Fitting a Helical Minibinder to a Nucleotidyltransferase Domain

A surface that mixes oily and charged side chains poses two problems at once: a binder must cover the nonpolar groups closely, and it must compensate any polar groups from which it strips water. The site considered here, on a nucleotidyltransferase domain protein from Betaproteobacteria, presented such a mixture across helices, strands and loops.

Target sequence: MAWIDEAALCLTGKLPEGSRLIVFGSQARGDARLDSDVDLLVIEPEVSNRFAEMARISTLLGQKLIPADVVVLSAAAFERQKSIINTLAWRADREGSLHEFAA

Starting binder, 75 residues: SPYARAQAALVEYLRALVRESERRAREVRDSKEGRRRLAESILAALEGVIHEFPEEPDAGILLSARGFRIVAALQ

This is the structural model for those sequences.
Amino acid sequence: MAWIDEAALCLTGKLPEGSRLIVFGSQARGDARLDSDVDLLVIEPEVSNRFAEMARISTLLGQKLIPADVVVLSAAAFERQKSIINTLAWRADREGSLHEFAA
Amino acid sequence: SPYARAQAALVEYLRALVRESERRAREVRDSKEGRRRLAESILAALEGVIHEFPEEPDAGILLSARGFRIVAALQ
């Protein structure tokens, strides 16, 4: 079972409707060379407190023994940033794997 | 510039925090109370710093993500 499928299952029903998951960096490539590489980008329609949401998602995954470096972006921030070279969103858009929730 | 230097100092603080947190996590691995206290300490430190970084991803946000990962592993 791919790591992303386990993470997505863990988060099913726990994220706002319309959320997307992109896995990239070492988890997407199987390469652990980049120290600042992110495991999981969670894109939510709106984000009021990024600190709290990153903490919440990391805790949910940790409770299922799925430790991950998690970054959260709003959909608006992702759309804006993916056009800006060298941002996390730009890299995720180019090399990440979008994971669709089952329903 | 003073702005760039302040950001670099903050990033280096977070890098040190993460390194120290990983080390201390190994020391308290077998103590539920030790893990709880360490997790609370890391969360308090992250809260105190995170408002100093822009909302957009950068080195500070990535280091904070690692900090939350360490906290999750403690509990």

All structures were computed, and the effect of each swap was judged from the predicted interface, with nothing measured. Each candidate carried one swap in the template, meaning the best design up to that point.

Candidate 1. Binder Arg69, in helix 3, was changed to Met. The arginine had formed salt bridges with target Asp39 and Asp69 and rested against Pro67 and Ala68. With this swap, predicted binding weakened sharply. No reliable bound arrangement emerged, possibly because methionine offered the acidic patch no polar partner.

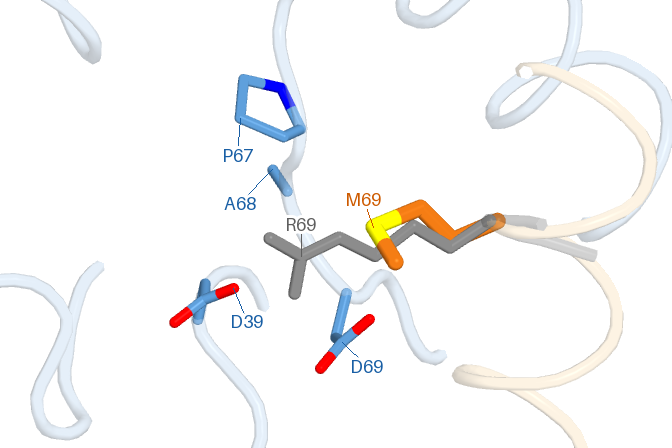
Binder Arg69 (gray) to Met (orange), with target Asp39, Pro67, Ala68 and Asp69 in blue. Here and below, any dashes link polar atoms that lie close in one sampled model; the text counts only contacts that most of the models share.

Candidate 2. Ala65 to Tyr altered a residue of binder helix 3 that lay against target Asp69 and Val70. I judged it a heavy loser for predicted binding. The binder could not be placed with confidence, which suggested that the ring had no room where a methyl group had fitted.

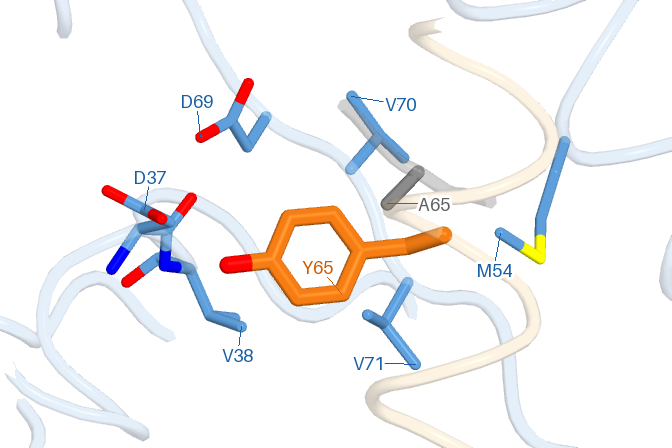
Ala65 to Tyr, with target Met54, Asp69, Val70 and Val71.

Candidate 3. Phe68 to Val replaced the helix 3 ring that touched target Phe51, Met54 and Ala55. This variant was predicted to be a far weaker binder than the template. Its docking was uncertain; valine was probably too short to cover that nonpolar patch.

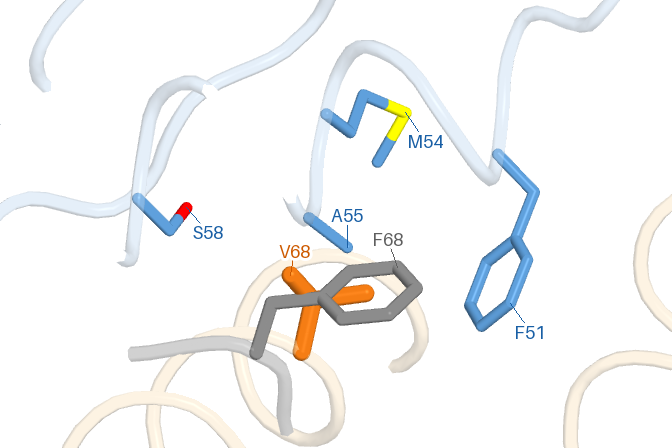
Phe68 to Val, with target Phe51, Met54, Ala55 and Ser58.

Candidate 4. Arg69 to Asn exchanged the binder side chain that bridged target Asp39 and Asp69. With asparagine, predicted binding held about steady, and the template was retained. The amide touched target Ala68 and hydrogen-bonded to Asp69, so a neutral donor apparently could stand in for a positive charge.

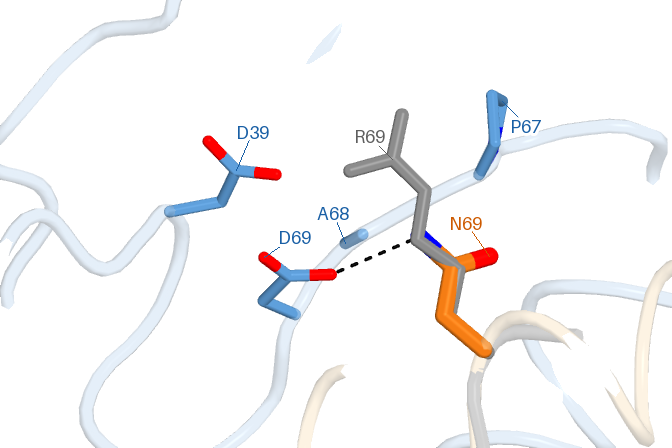
Arg69 to Asn, with target Asp39, Pro67, Ala68 and Asp69.

Candidate 5. Ser64 to Val changed a helix 3 residue that had no persistent contact with the target. I counted it a winner for predicted binding, and it became the template. Valine met target Phe51, which also gained contact with binder Ile61 and lost it with binder Glu47. A more hydrophobic surround for that ring was the likely benefit.

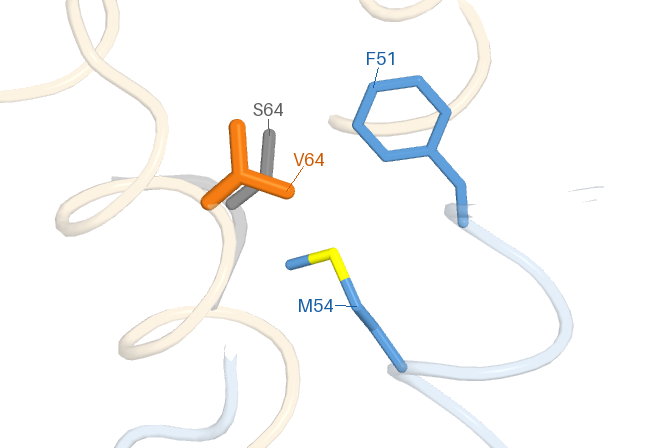
Ser64 to Val, with target Phe51 and Met54.

Candidate 6. Leu62 to Lys, also in helix 3, replaced a side chain that leaned on target Leu88. The variant was little different from the template in modelled binding and was not kept. Lysine preserved that contact and added a salt bridge to target Asp39, whose value may have been offset by the cost of shedding water.

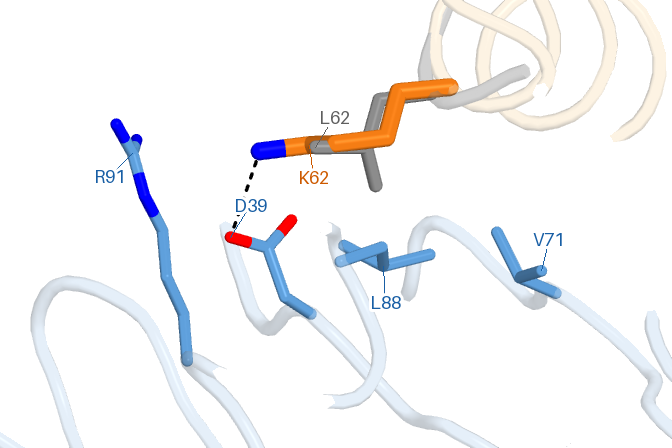
Leu62 to Lys, with target Asp39, Val71, Leu88 and Arg91.

Candidate 7. Ala65 to Val returned to the binder methyl group beside target Asp69 and Val70. With valine, computed binding fell steeply, and no dependable complex was obtained. Even a modest, branched enlargement seemed too much where the helix approached the target so closely.

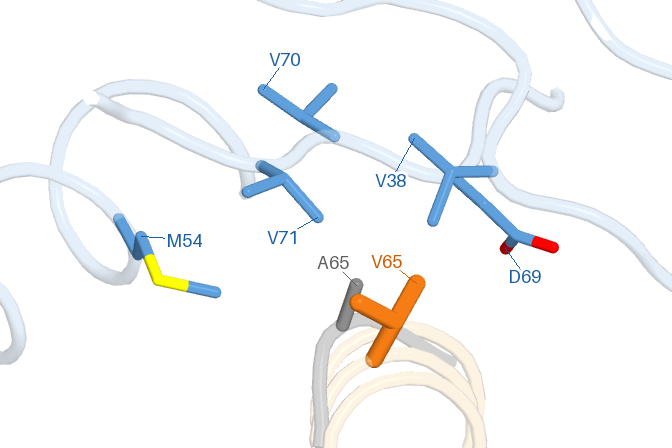
Ala65 to Val, with target Val38, Met54, Asp69 and Val70.

Candidate 8. Phe68 to Ile put an aliphatic group where the binder's ring had met target Phe51, Met54 and Ala55. I rated it a loser for predicted binding. Isoleucine reached the same residues, and binder Leu46 and Glu47 now touched target Phe51. However, binder Ile61 left that ring, and binder Arg69 lost its packing against target Asp69. Isoleucine probably filled the patch less fully than phenylalanine.

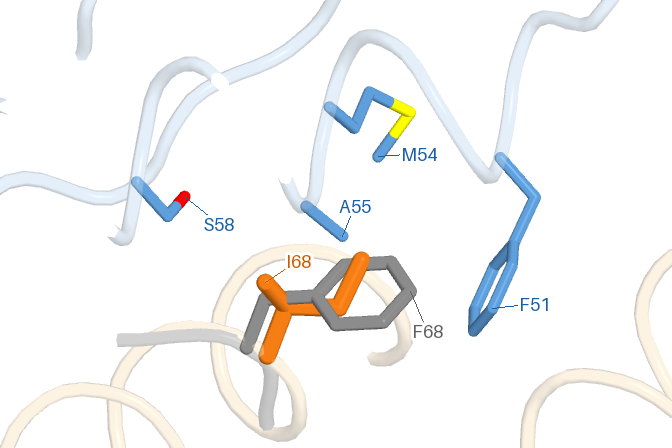
Phe68 to Ile, with target Phe51, Met54, Ala55 and Ser58.

Candidate 9. Phe68 to Trp offered a different aromatic group to the same target trio of Phe51, Met54 and Ala55. The variant was modelled as a much weaker binder than the template. Tryptophan retained only the Ala55 contact, suggesting that its larger ring could not settle into the same space.

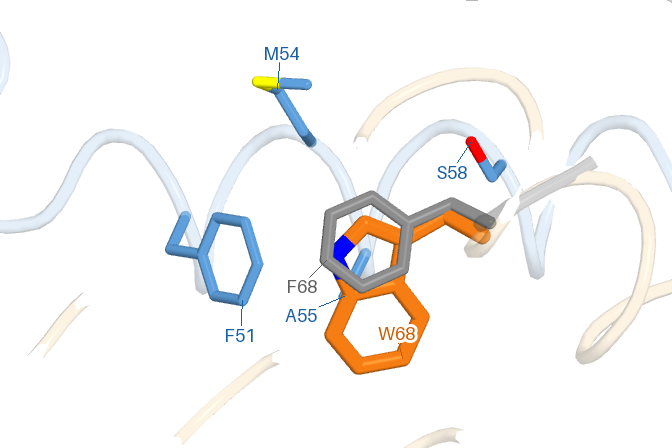
Phe68 to Trp, with target Phe51, Met54, Ala55 and Ser58.

Candidate 10. Binder Arg69 was changed to His. In this template, the arginine lay along target Pro67, Ala68 and Asp69, forming a salt bridge with the last. With histidine, expected binding stayed roughly level, and the template stood. The ring touched Pro67 and Ala68 and hydrogen-bonded to Asp69, again implying that a donor sufficed.

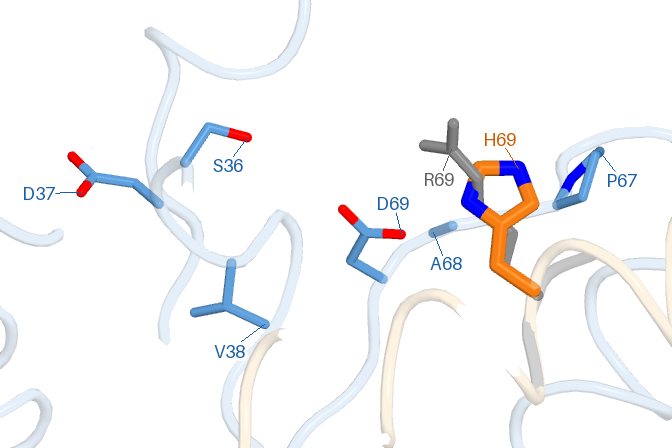
Arg69 to His, with target Asp37, Pro67, Ala68 and Asp69.

Candidate 11. Arg69 to Ile replaced the same salt-bridging partner of target Asp69 with a branched hydrocarbon. I called it a loser by a wide margin for predicted binding. As with methionine, no trustworthy pose resulted, plausibly because neither side chain could donate a hydrogen bond to the carboxylate.

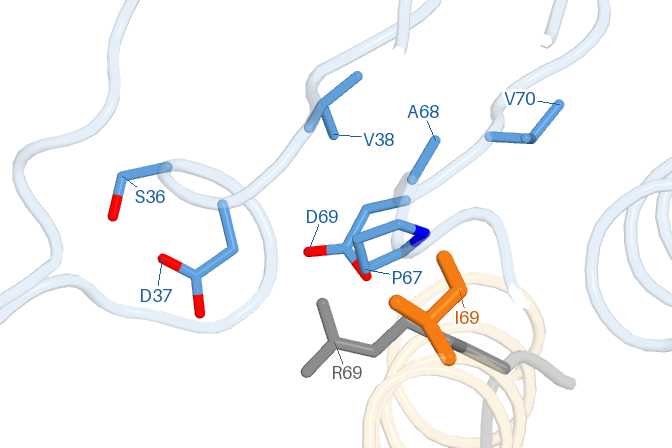
Arg69 to Ile, with target Asp37, Pro67, Ala68 and Asp69.

Candidate 12. Ala72 to Glu altered a residue near the end of binder helix 3 that touched target Ser58. The variant was a weaker predicted binder than the template. Glutamate contacted target Gly62 instead, binder Leu62 reached target Val71, and the packing of binder Arg69 shifted from target Asp69 to Asp37. The longer side chain may have nudged the helix out of position.

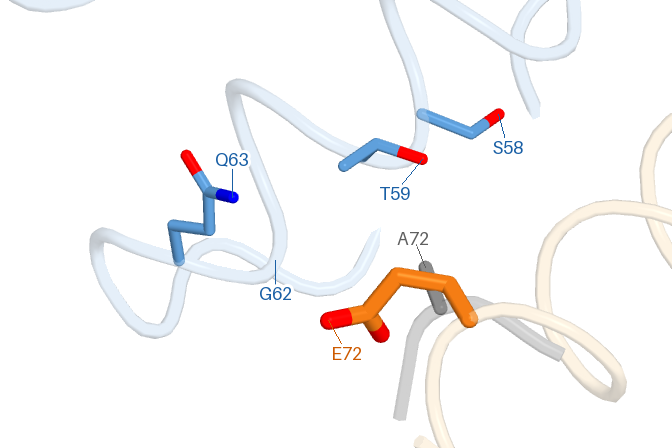
Ala72 to Glu, with target Ser58, Thr59, Gly62 and Gln63.

Candidate 13. Ala65 to Tyr recurred, now beside binder Val64, at the position facing target Asp69 and Val70. With tyrosine, modelled binding again weakened greatly, and the binder's placement was unresolved. The neighbouring valine had apparently done nothing to relieve the crowding.

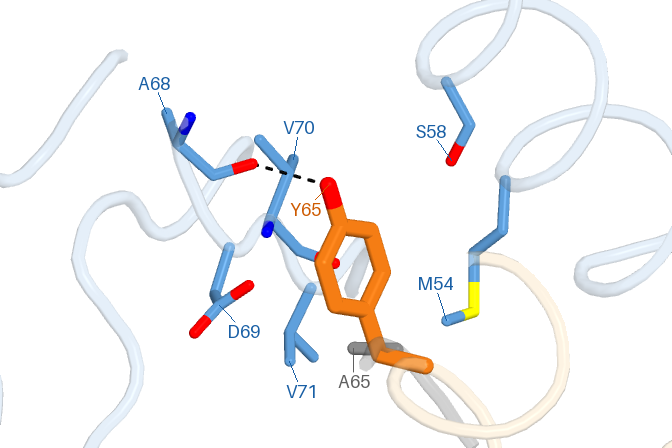
Ala65 to Tyr, with target Met54, Ala68, Asp69 and Val70.

Candidate 14. Arg69 to Glu reversed the charge of the binder residue that contacted target Pro67, Ala68 and Asp69. I marked it a severe loser for computed binding. Glutamate still touched Pro67 and Ala68 but brought its negative charge close to Asp69, so repulsion probably replaced attraction.

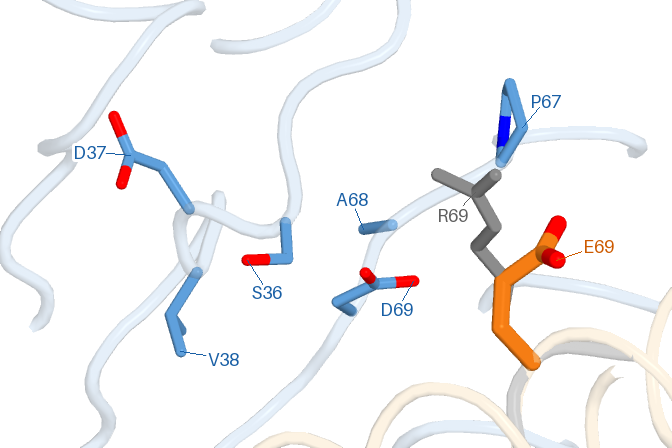
Arg69 to Glu, with target Asp37, Pro67, Ala68 and Asp69.

Candidate 15. Phe53 to Leu changed a binder loop residue that rested on target Phe51. The variant was about equal to the template in predicted binding and was set aside. Leucine kept the contact, which therefore seemed not to require an aromatic ring.

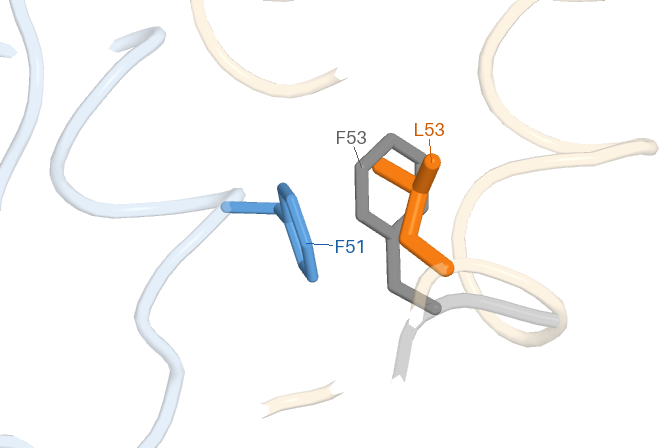
Phe53 to Leu, with target Phe51.

Candidate 16. Ala72 to Lys placed a positive side chain where the binder's alanine had met target Ser58. With lysine, predicted binding dropped a long way. It spread over target Ser58, Thr59 and Gly62, while binder Arg69 reached target Asp37 and binder Ile61 lost target Phe51. Since both charges had fared poorly here, size was the likelier difficulty.

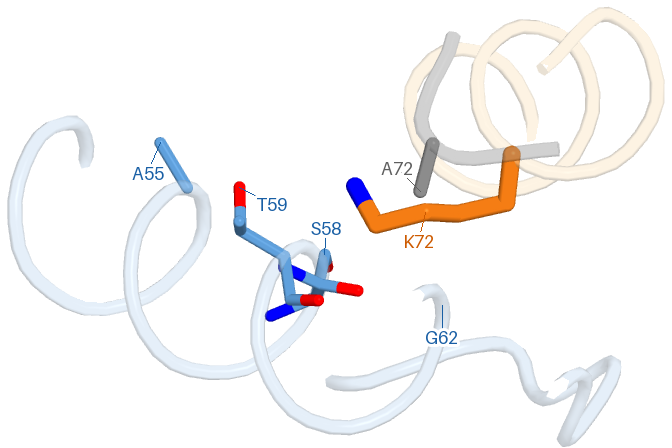
Ala72 to Lys, with target Ala55, Ser58, Thr59 and Gly62.

Candidate 17. Ile50 to Arg replaced a residue of binder helix 2 that lay against target Phe51. I judged it a winner for predicted binding, and it became the template. Arginine kept that contact, although binder Ile61 lost its own. Binder Glu55 now touched the target's Arg50 and hydrogen-bonded to both the side chain and backbone of target Ser74. The gain may have come from this loop, but the contacts did not explain how the swap brought it about.

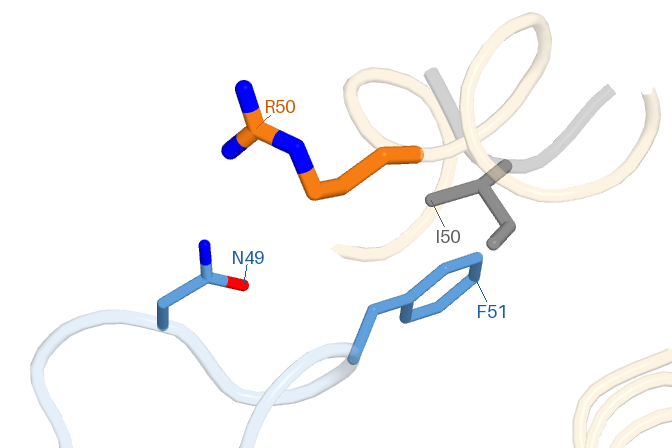
Ile50 to Arg, with target Asn49 and Phe51.

The best design in the series carried Ser64 to Val and Ile50 to Arg. It ranked far above the start in predicted binding, and its interface was modelled with confidence.

Final binder: SPYARAQAALVEYLRALVRESERRAREVRDSKEGRRRLAESILAALEGVRHEFPEEPDAGILLVARGFRIVAALQ

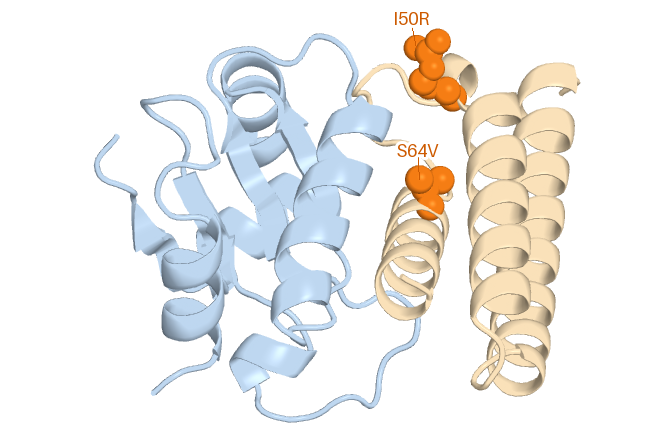
The final complex, with the target pale blue, the binder pale orange, and binder Arg50 and Val64 as orange spheres.

The predictions favored a binder that enclosed target Phe51 and laid helix 3 closely along the adjacent surface. Binder Leu46, Arg50, Phe53, Val64 and Phe68 surrounded that ring. Valine was preferred to serine at 64 and arginine to isoleucine at 50, while phenylalanine at 68 outperformed both smaller and larger replacements. Binder Ile61 covered target Met54 and Val71, and binder Leu62 met target Leu88; lysine at 62 and leucine at 53 were tolerated without clear gain. In the binder's loop, Glu55 bonded to target Ser74 and Gln81, and Asp58 paired with target Arg50, although neither position was varied.

Toward target Asp69, the predictions favored a hydrogen-bond donor at binder position 69, whether arginine, asparagine or histidine, and they favored alanine at binder positions 65 and 72. The choices to avoid were a nonpolar or acidic residue at 69, a poorly sized one at 68, and added bulk at either alanine.